The target is a DUF3887 domain-containing protein from Hymenobacter.

Target sequence: MFRRATRFRAGRAGVLTLTLGLCLTTWPATPAAEAPSQVQVARRFLLAVLAGHRAAAYRLLAPETQARLSPDGFAAAAQPLYAEGQRRGATIDLYKFGVRIGDTDSQPFCAFMFRSDTAATRPEVQLDVTFGSDAARQVQGFGLVPSPPAR

Starting minibinder sequence: RKYRLRVPFKDDIILEVEIERNENGEIEVSIPADPEMEAESDEMAEKIYEIIEEFFEDELSDEHFAKFEIVEEEEE

Modelled complex:
């Protein structure tokens, strides 16, 4: 007959581990909360579109843009950018950034160019991303800005 | 018309800020960028907002034109 005494577990046995290695770490208490810049958001958005990562790109849109543009509508609106990236390569460089001032509002923007265009005096097409305010970090609008029909 | 302004950014860096009217009738105030300027883009944008305040919230004056160097005018 086997009998085993098995209930030694509930011991609140002396946990006397003398460990001095657990004093306060000198790690910074918290890294500062870091918001990406509008240029960084714009680059992430454009790269996601150019890679065909539509869900990732859609999540970077401002809520008011998502309210008027379903995921399927966004896929259709993003297709020209995606197609241009397939033709030209998906490598982009920051071209310029600033503010557009209209009659009733002002709108921050970031413009990129395809690297295939960097040897030209001006890009043939510019990839545009706009924001709703200087504090906004979600994409309000996007598209290709056509070059003037030079000739 | 297109204007270029030379704006001090840091001790050894001068930004060339461009002001032009786009095809939609909007005034565009922008910094032409190198691919490597993204790390400082928020600080450069602050200069853009300062220029907007000086040029588009107050009436332009001869002091504004003397303060900013006009480098180039584009054809209409």
């Amino acid at each position: 007959m086997f009998r085993r005494a098995t209930r030694f577990r509930a011991g609140r046995a002396g946990v006397l581990t003398l460990t001095l290695g657990l004093c306060l770490t000198t790690w910074p208490a918290t890294p500062a909360a870091e918001a990406p810049s509008q240029v960084q958001v714009a680059r992430r958005f454009l790269l996601a579109v150019l890679a065909g990562h539509r869900a990732a790109a859609y999540r970077l849109l401002a809520p008011e843009t998502q309210a008027r543009l379903s995921p399927d509508g966004f896929a259709a609106a993003a297709q020209p950018l995606y197609a241009e990236g397939q033709r030209r390569g998906a490598t982009i460089d920051l071209y310029k950034f600033g503010v557009r001032i209209g009659d009733t509002d002002s709108q921050p923007f970031c413009a990129f160019m395809f690297r295939s265009d960097t040897a030209a005096t001006r890009p043939e097409v510019q990839l545009d991303v706009t924001f709703g305010s200087d504090a906004a970090r979600q994409v309000q609008g996007f598209g290709l800005v056509p070059s003037p029909p030079a000739r | 018309r297109k204007y270029r302004l030379r704006v001090p950014f840091k001790d050894d860096i001068i930004l060339e800020v461009e002001i032009e009217r786009n095809e939609n009738g909007e005034i565009e105030v922008s910094i032409p960028a190198d691919p490597e300027m993204e790390a400082e883009s928020d600080e450069m944008a602050e200069k853009i907002y300062e220029i907007i305040e000086e040029f588009f919230e107050d009436e332009l004056s001869d002091e504004h034109f003397a303060k900013f160097e006009i480098v180039e005018e584009e054809e209409e």

All structures and binding outcomes described here are computed predictions, with no measurement behind them.

## Variant 1: E28Q, I31A

With E28Q and I31A, the binder ranks lower than its parent, the starting design. Both positions lie on the binder's third strand, which pairs with a target strand through backbone hydrogen bonds. E28 forms salt bridges with target K96 and R100, whereas neutral glutamine offers a hydrogen bond to R100. A31 preserves the backbone bond to target F97 but loses isoleucine's side-chain packing there. Either loss could explain the drop.

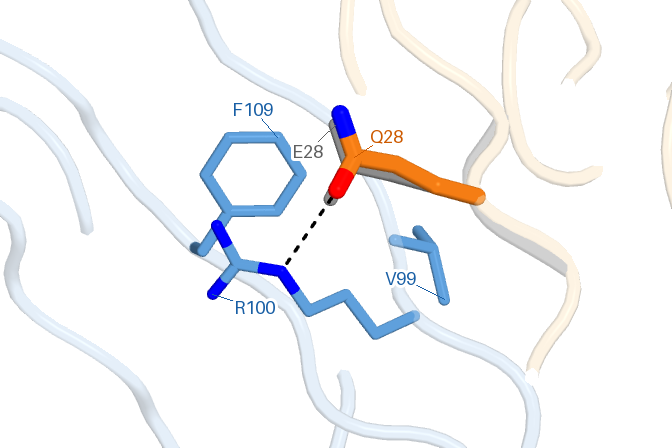
E28Q beside target V99, R100 and F109, with the old side chain gray, the new one orange and target residues blue. Dashes in these pictures mark polar contacts in a single prediction; the text counts only contacts that most of the models share.

## Variant 2: S30I, I48M, Y49W

Combining S30I, I48M and Y49W gives a lower rank. On the pairing strand, I30 adds target K96 to serine's contact with F109. In the binder's first helix, M48 leaves target V99 for F97 and G98, while W49 keeps V99 and D134 and also reaches P108. Binder E28 loses touch with target F109. Touching more of the target evidently does not guarantee a better fit.

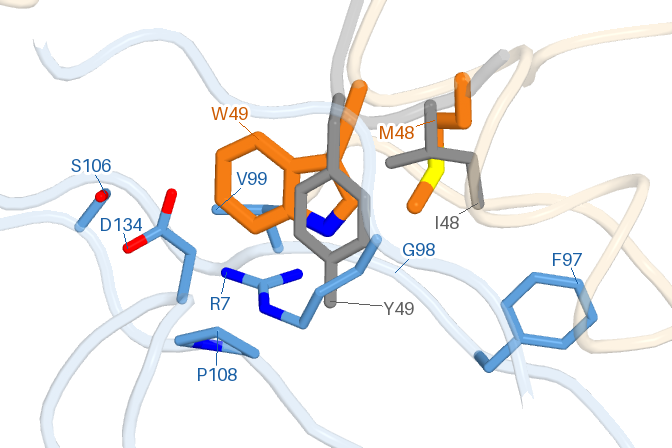
Y49W and I48M near target F97, G98, V99, P108 and D134.

## Variant 3: E28R, Y49F

The E28R and Y49F variant ranks far lower. Its placement on the target is too uncertain to read contacts from. Arginine would put a positive charge where glutamate paired with target K96 and R100, so repulsion is a reasonable guess. However, Y49F also removes a hydroxyl from a residue that lay against target V99 and D134.

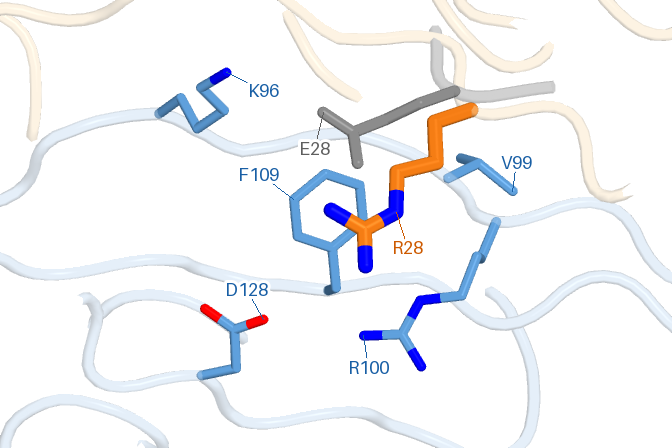
E28R with target K96, R100 and F109.

## Variant 4: E26M, V29T, I48M

Together, E26M, V29T and I48M place the design far lower. On the pairing strand, M26 extends from target I101 to R100 and G102. T29 retains valine's backbone bond to target V99 and adds a hydrogen bond to that residue's backbone. M48 again abandons V99, now touching G98. That departure, or the polar threonine, may disturb a hydrophobic patch, but the contacts do not account for so large a fall.

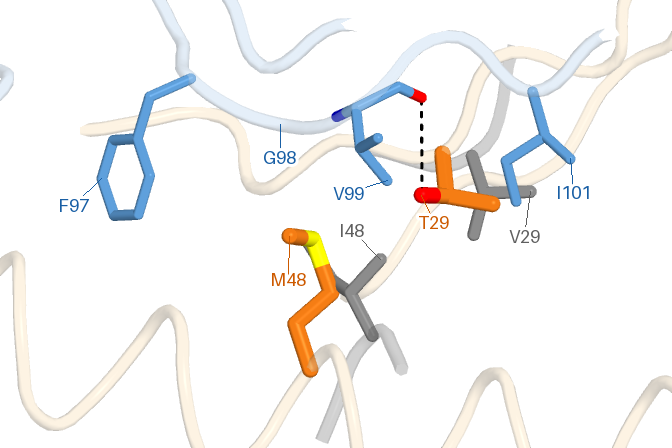
V29T and I48M alongside target F97, G98, V99 and I101.

## Variant 5: E38R, S41R

Introducing E38R and S41R lowers the rank. In the parent's first helix, E38 forms a salt bridge with target R43 and rests against V39 and L94, while S41 hydrogen-bonds to target S37 and touches V39 and F97. Neither arginine finds a lasting contact. Long, positive side chains probably suit this partly hydrophobic surface poorly, especially with target R43 nearby.

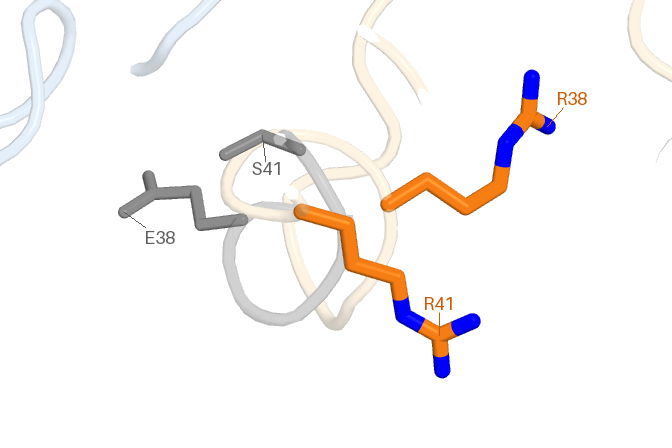
E38R and S41R, with no target residue near enough to draw.

## Variant 6: E38I, S41E, I48A

A variant carrying E38I, S41E and I48A ranks lower. I38 gives up glutamate's contacts, and the binder settles differently, with E41 taking over the salt bridge to target R43 instead of bonding to S37. Further along the helix, A48 touches target F97 in place of V99. Moving the negative charge by a helical turn thus keeps a partner for R43, apparently without making up for the other changes.

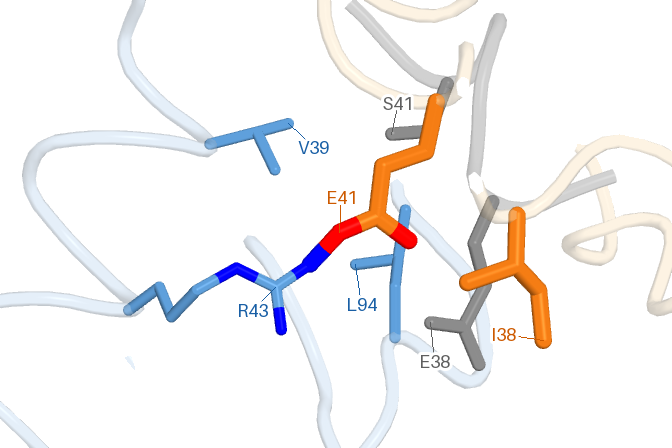
S41E and E38I near target V39, R43 and L94.

## Variant 7: I27W, D34F, M44F

I27W, D34F and M44F leave the rank about level with the parent's. W27 holds the same backbone bond to target I101 as isoleucine, an interaction that needs no particular side chain. Loop residue 34 goes from grazing target L94 to no lasting contact. In the helix, F44 only brushes target F97, where methionine was well seated. Several binder residues lose F97 while A45 gains it, and the added aromatic bulk brings no net benefit.

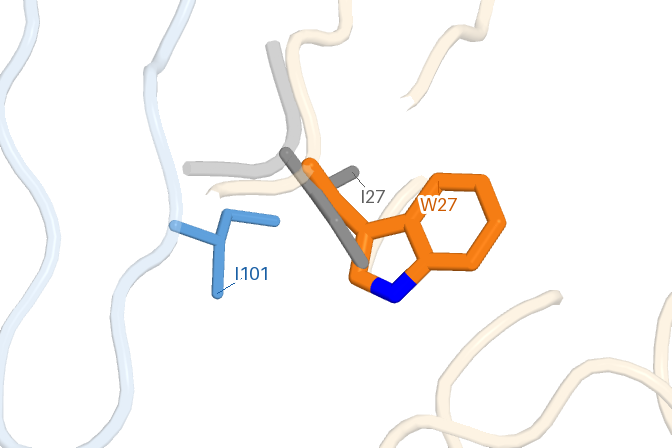
I27W next to target I101.

## Variant 8: P32L, P35N

With P32L and P35N, the design ranks far higher and becomes the new parent. L32, at the end of the pairing strand, only skims target Y95 and K96, as proline did. The visible gain is at the start of the first helix: P35 had no lasting contact, but N35 hydrogen-bonds to target R43, D93 and the backbone of L94.

Asparagine's amide both donates and accepts hydrogen bonds, which suits a site presenting opposite charges. N35 is the likelier contributor, though replacing P32 may also relax the strand, and neither substitution is tested alone.

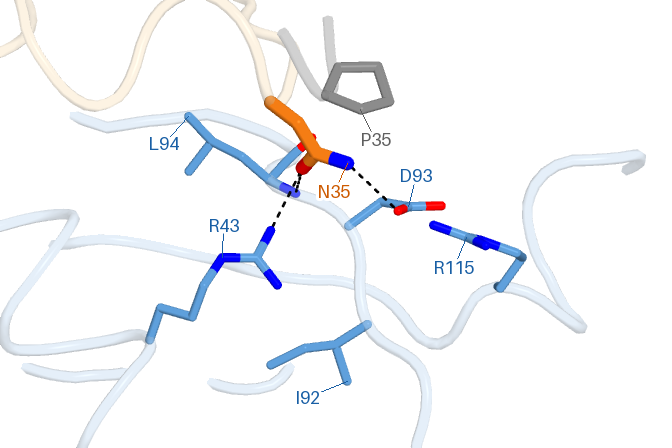
P35N among target R43, D93, L94 and R115.

## Variant 9: R21M, E28Q, S41Y

Adding R21M, E28Q and S41Y to the new parent ranks lower. Position 21, on the second strand, stays out of the interface. Q28 again trades the salt bridges to target K96 and R100 for a hydrogen bond to R100. Y41 bonds to target Q38 instead of S37 and reaches C110, while binder E38 loses its backbone bond to S37. The recurrence of E28Q points toward the lost charge, although tyrosine's bulk may also matter.

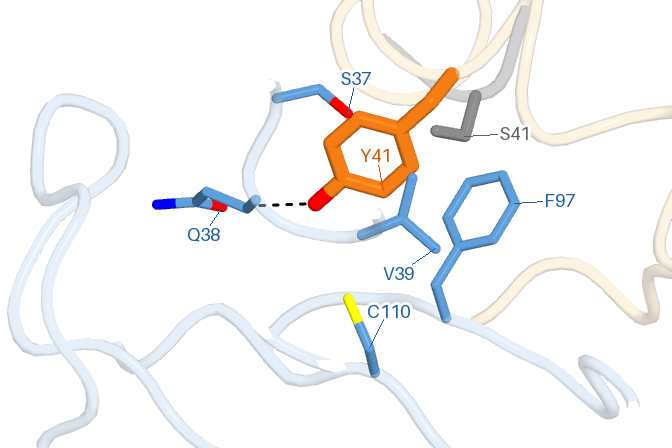
S41Y with target S37, Q38, V39, F97 and C110.

## Variant 10: I31L, L32Y, E38N

The rank is far lower with I31L, L32Y and E38N. L31 keeps isoleucine's contacts with target F97, and Y32 lies more fully against target Y95 and K96. Shorter, uncharged N38 loses the salt bridge to target R43 and only grazes the surface. Binder N35 also loses its bonds to target R43 and L94, suggesting that positions 35 and 38 work as a connected polar network.

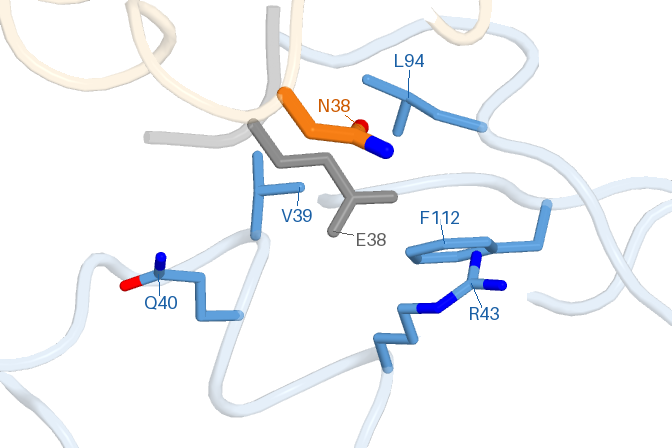
E38N near target V39, R43 and L94.

## Variant 11: D34N, I48V

D34N with I48V ranks essentially the same as the parent. N34 brushes target L94 just as aspartate did, so the charge there seems dispensable. V48 loses touch with target G98 but stays against V99. Valine is branched and hydrophobic like isoleucine, which may let it fill much the same role. Neither substitution is carried forward.

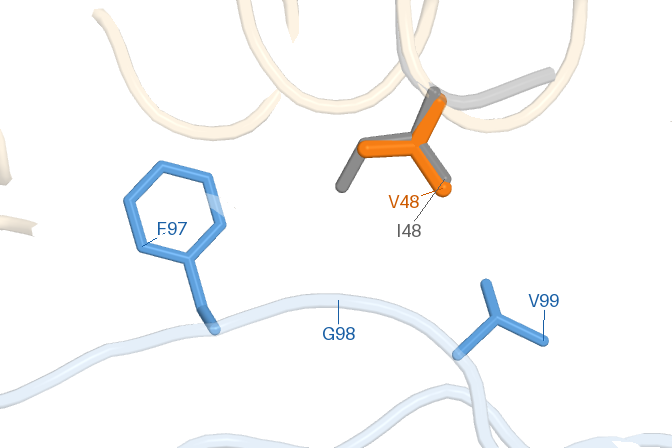
I48V facing target F97, G98 and V99.

## Variant 12: E26Q, I31F, I48V

This set, E26Q, I31F and I48V, ranks far lower. Q26 adds target R100 to the existing I101 contact. F31 keeps its backbone bond and spreads from target F97 onto G98, while V48 now has no lasting target contact. Because I48V was tolerated in variant 11, the large ring at 31 may be easing the helix away from the target. E26Q cannot be excluded.

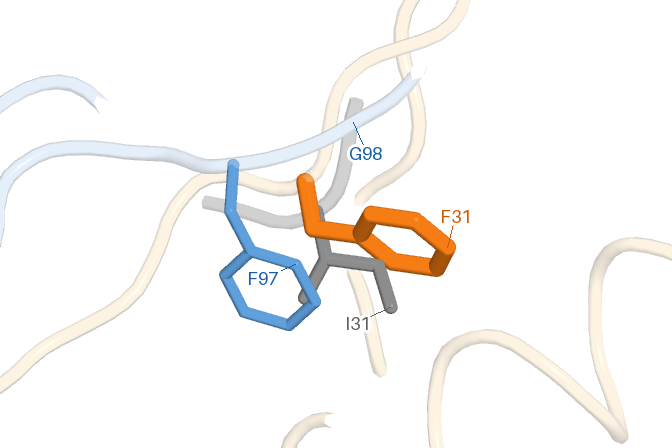
I31F against target F97 and G98.

## Variant 13: D11G, A45M, E73R

D11G, A45M and E73R yield a design that ranks higher and takes over as parent. Loop position 11 and fourth-strand position 73 make no lasting target contact before or after. In the first helix, A45 only grazed target F97, whereas M45 lies against F97 and G98. Glycine has no side chain, so flexible, nonpolar methionine plausibly fills spare room above G98. The other substitutions could still contribute indirectly.

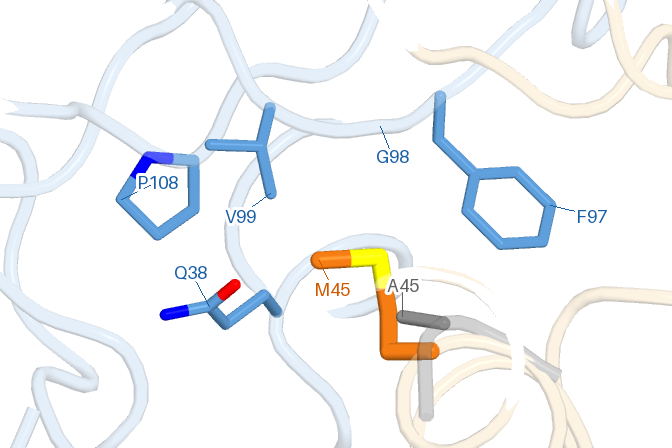
A45M near target F97, G98, V99 and P108.

## Variant 14: V29A, M45D

Making V29A and M45D leaves the design ranked far lower. A29 maintains the backbone bond to target V99, but with less hydrophobic bulk. D45 still touches target F97 and loses G98. The binder changes position, and its I48 comes off target V99. Placing a carboxylate on a nonpolar surface is probably costly, and shrinking residue 29 may weaken the surrounding packing.

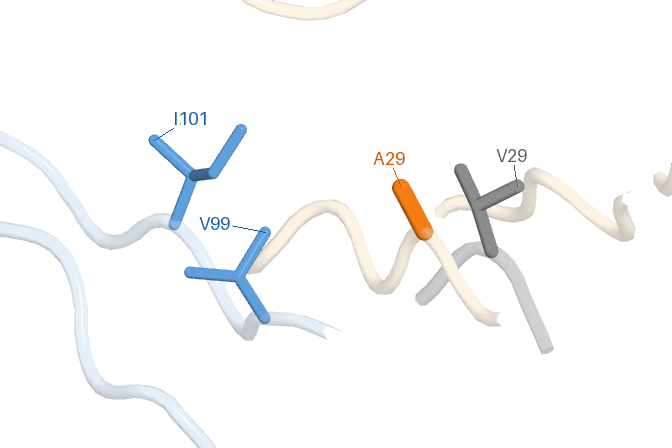
V29A beside target V99 and I101.

## Variant 15: D12G, A39S, I70V

After D12G, A39S and I70V, the rank is about unchanged and the parent stays. Loop position 12 and fourth-strand position 70 remain outside the interface. In the helix, S39 skims target Q40 as alanine did, its hydroxyl adding no hydrogen bond to the target. These peripheral positions appear to tolerate such changes.

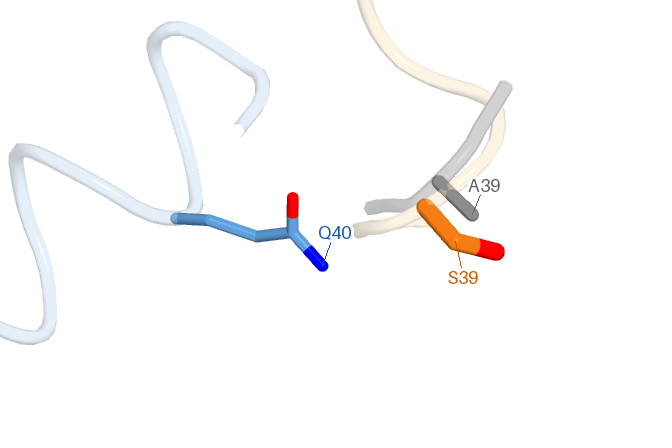
A39S next to target Q40.

## Variant 16: D34N, S61F, E74V

The D34N, S61F and E74V variant ranks alongside the parent, which is retained. N34 once more only grazes target L94. Loop positions 61 and 74 have no lasting target contact with either side chain, so the added hydrophobic surface presumably has nothing on the target to cover.

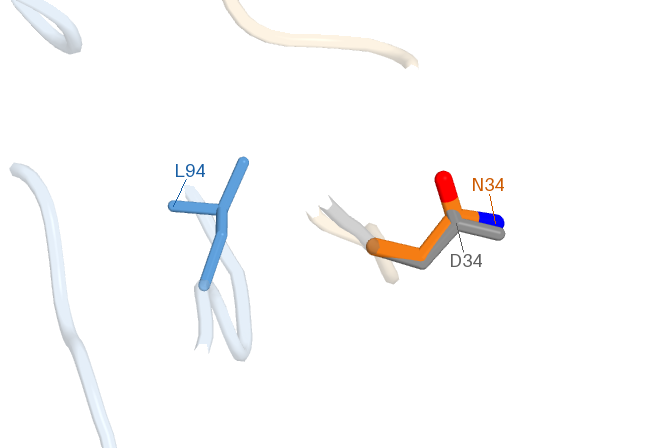
D34N close to target L94.

## Variant 17: E28Y, A33E, E38S

With E28Y, A33E and E38S, the rank falls far lower. Y28 still lies against target R100 and F109 but cannot form salt bridges. Loop residue E33 keeps alanine's backbone bond to target Y95 yet loses L94, and S38 disengages.

The binder repositions, and its N35 loses the bonds to target R43 and D93. Binder E18 and E26 pick up salt bridges to target K96 and R100, respectively, though binder K2 also comes near the like-charged K96. The replacement bridges evidently cannot offset the disruption.

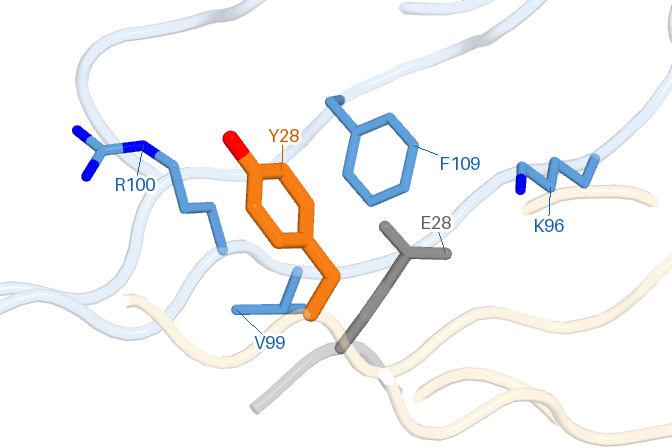
E28Y with target K96, R100 and F109.

## Variant 18: E26Y, A33M, M45N

E26Y, A33M and M45N together rank far lower. Y26 gains target G102 and a hydrogen bond to D105, and M33 adds side-chain contact with target Y95. Polar N45, however, loses target G98 and only brushes F97. The binder sits differently, and its N35 separates from target R43 and D93. Both enlargements of A33 coincide with that separation, hinting that this loop needs a small residue.

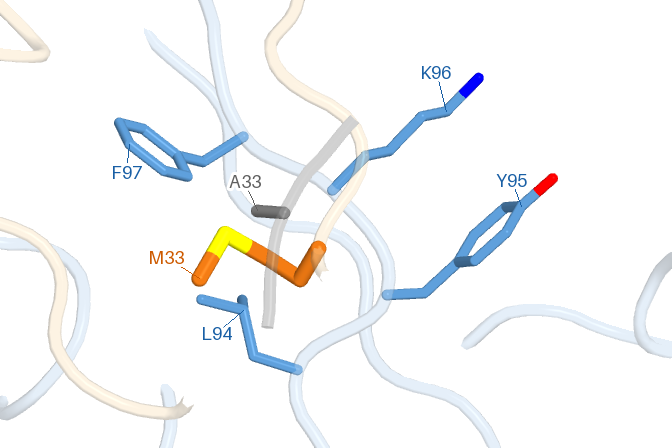
A33M against target L94, Y95, K96 and F97.

## Variant 19: I27F, I31F, N35V

The combination of I27F, I31F and N35V ranks far lower. F27 and F31 preserve the backbone bonds to target I101 and F97. Valine's side chain cannot hydrogen-bond, and position 35 loses target R43, D93 and L94. This supports a role for N35, but I31F may share responsibility: as in variant 12, binder D42 loses its bond to the backbone of target Q38.

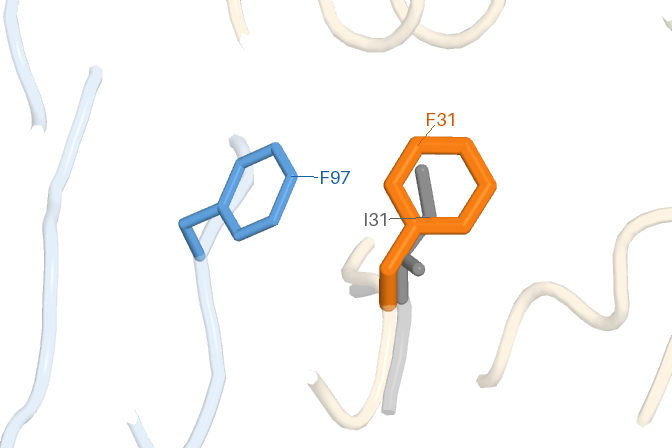
I31F beside target F97.

## What the predictions favor

Variant 13 is the best design overall. It carries D11G, P32L, P35N, A45M and E73R, ranks far higher than the starting design, and has a confidently predicted interface.

Final sequence: RKYRLRVPFKGDIILEVEIERNENGEIEVSILADNEMEAESDEMMEKIYEIIEEFFEDELSDEHFAKFEIVEREEE

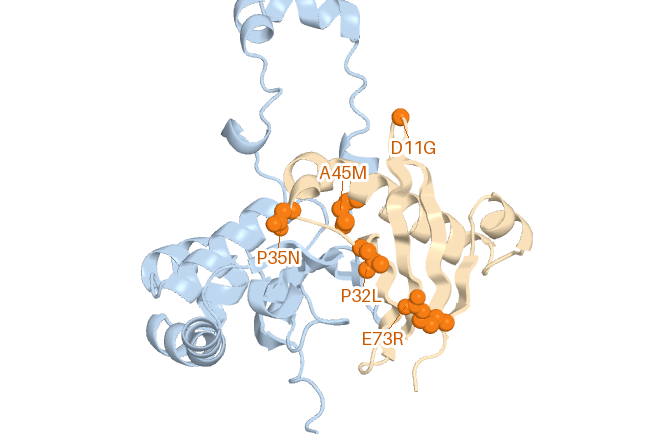
The final complex, with the target pale blue, the binder pale orange and side chains that differ from the start as orange spheres.

The predictions favor a binder that pairs with the target's exposed strand, using backbone bonds from binder positions 27, 29, 31 and 33 to target I101, V99, F97 and Y95. Over this stretch they favor well-fitted hydrophobic side chains: binder V29, I31, M44, M45, I52 and isoleucine or valine at 48, with Y49 reaching target V99 and D134.

Around that center, the preferred polar groups complement the target's charges. Binder E28 pairs with target K96 and R100, E38 with R43, and D42 with R137, while N35 links target R43, D93 and L94. Small residues appear to suit binder positions 33 and 41.

The predictions argue against removing or reversing the charge at binder 28 or 38, placing polar residues at 45, losing the amide at 35, or crowding 31 with an aromatic ring. Since substitutions always came in groups, these preferences are inferences, strongest where a pattern recurs. Extra bulk or extra contacts offer little predicted benefit when the established interactions are displaced.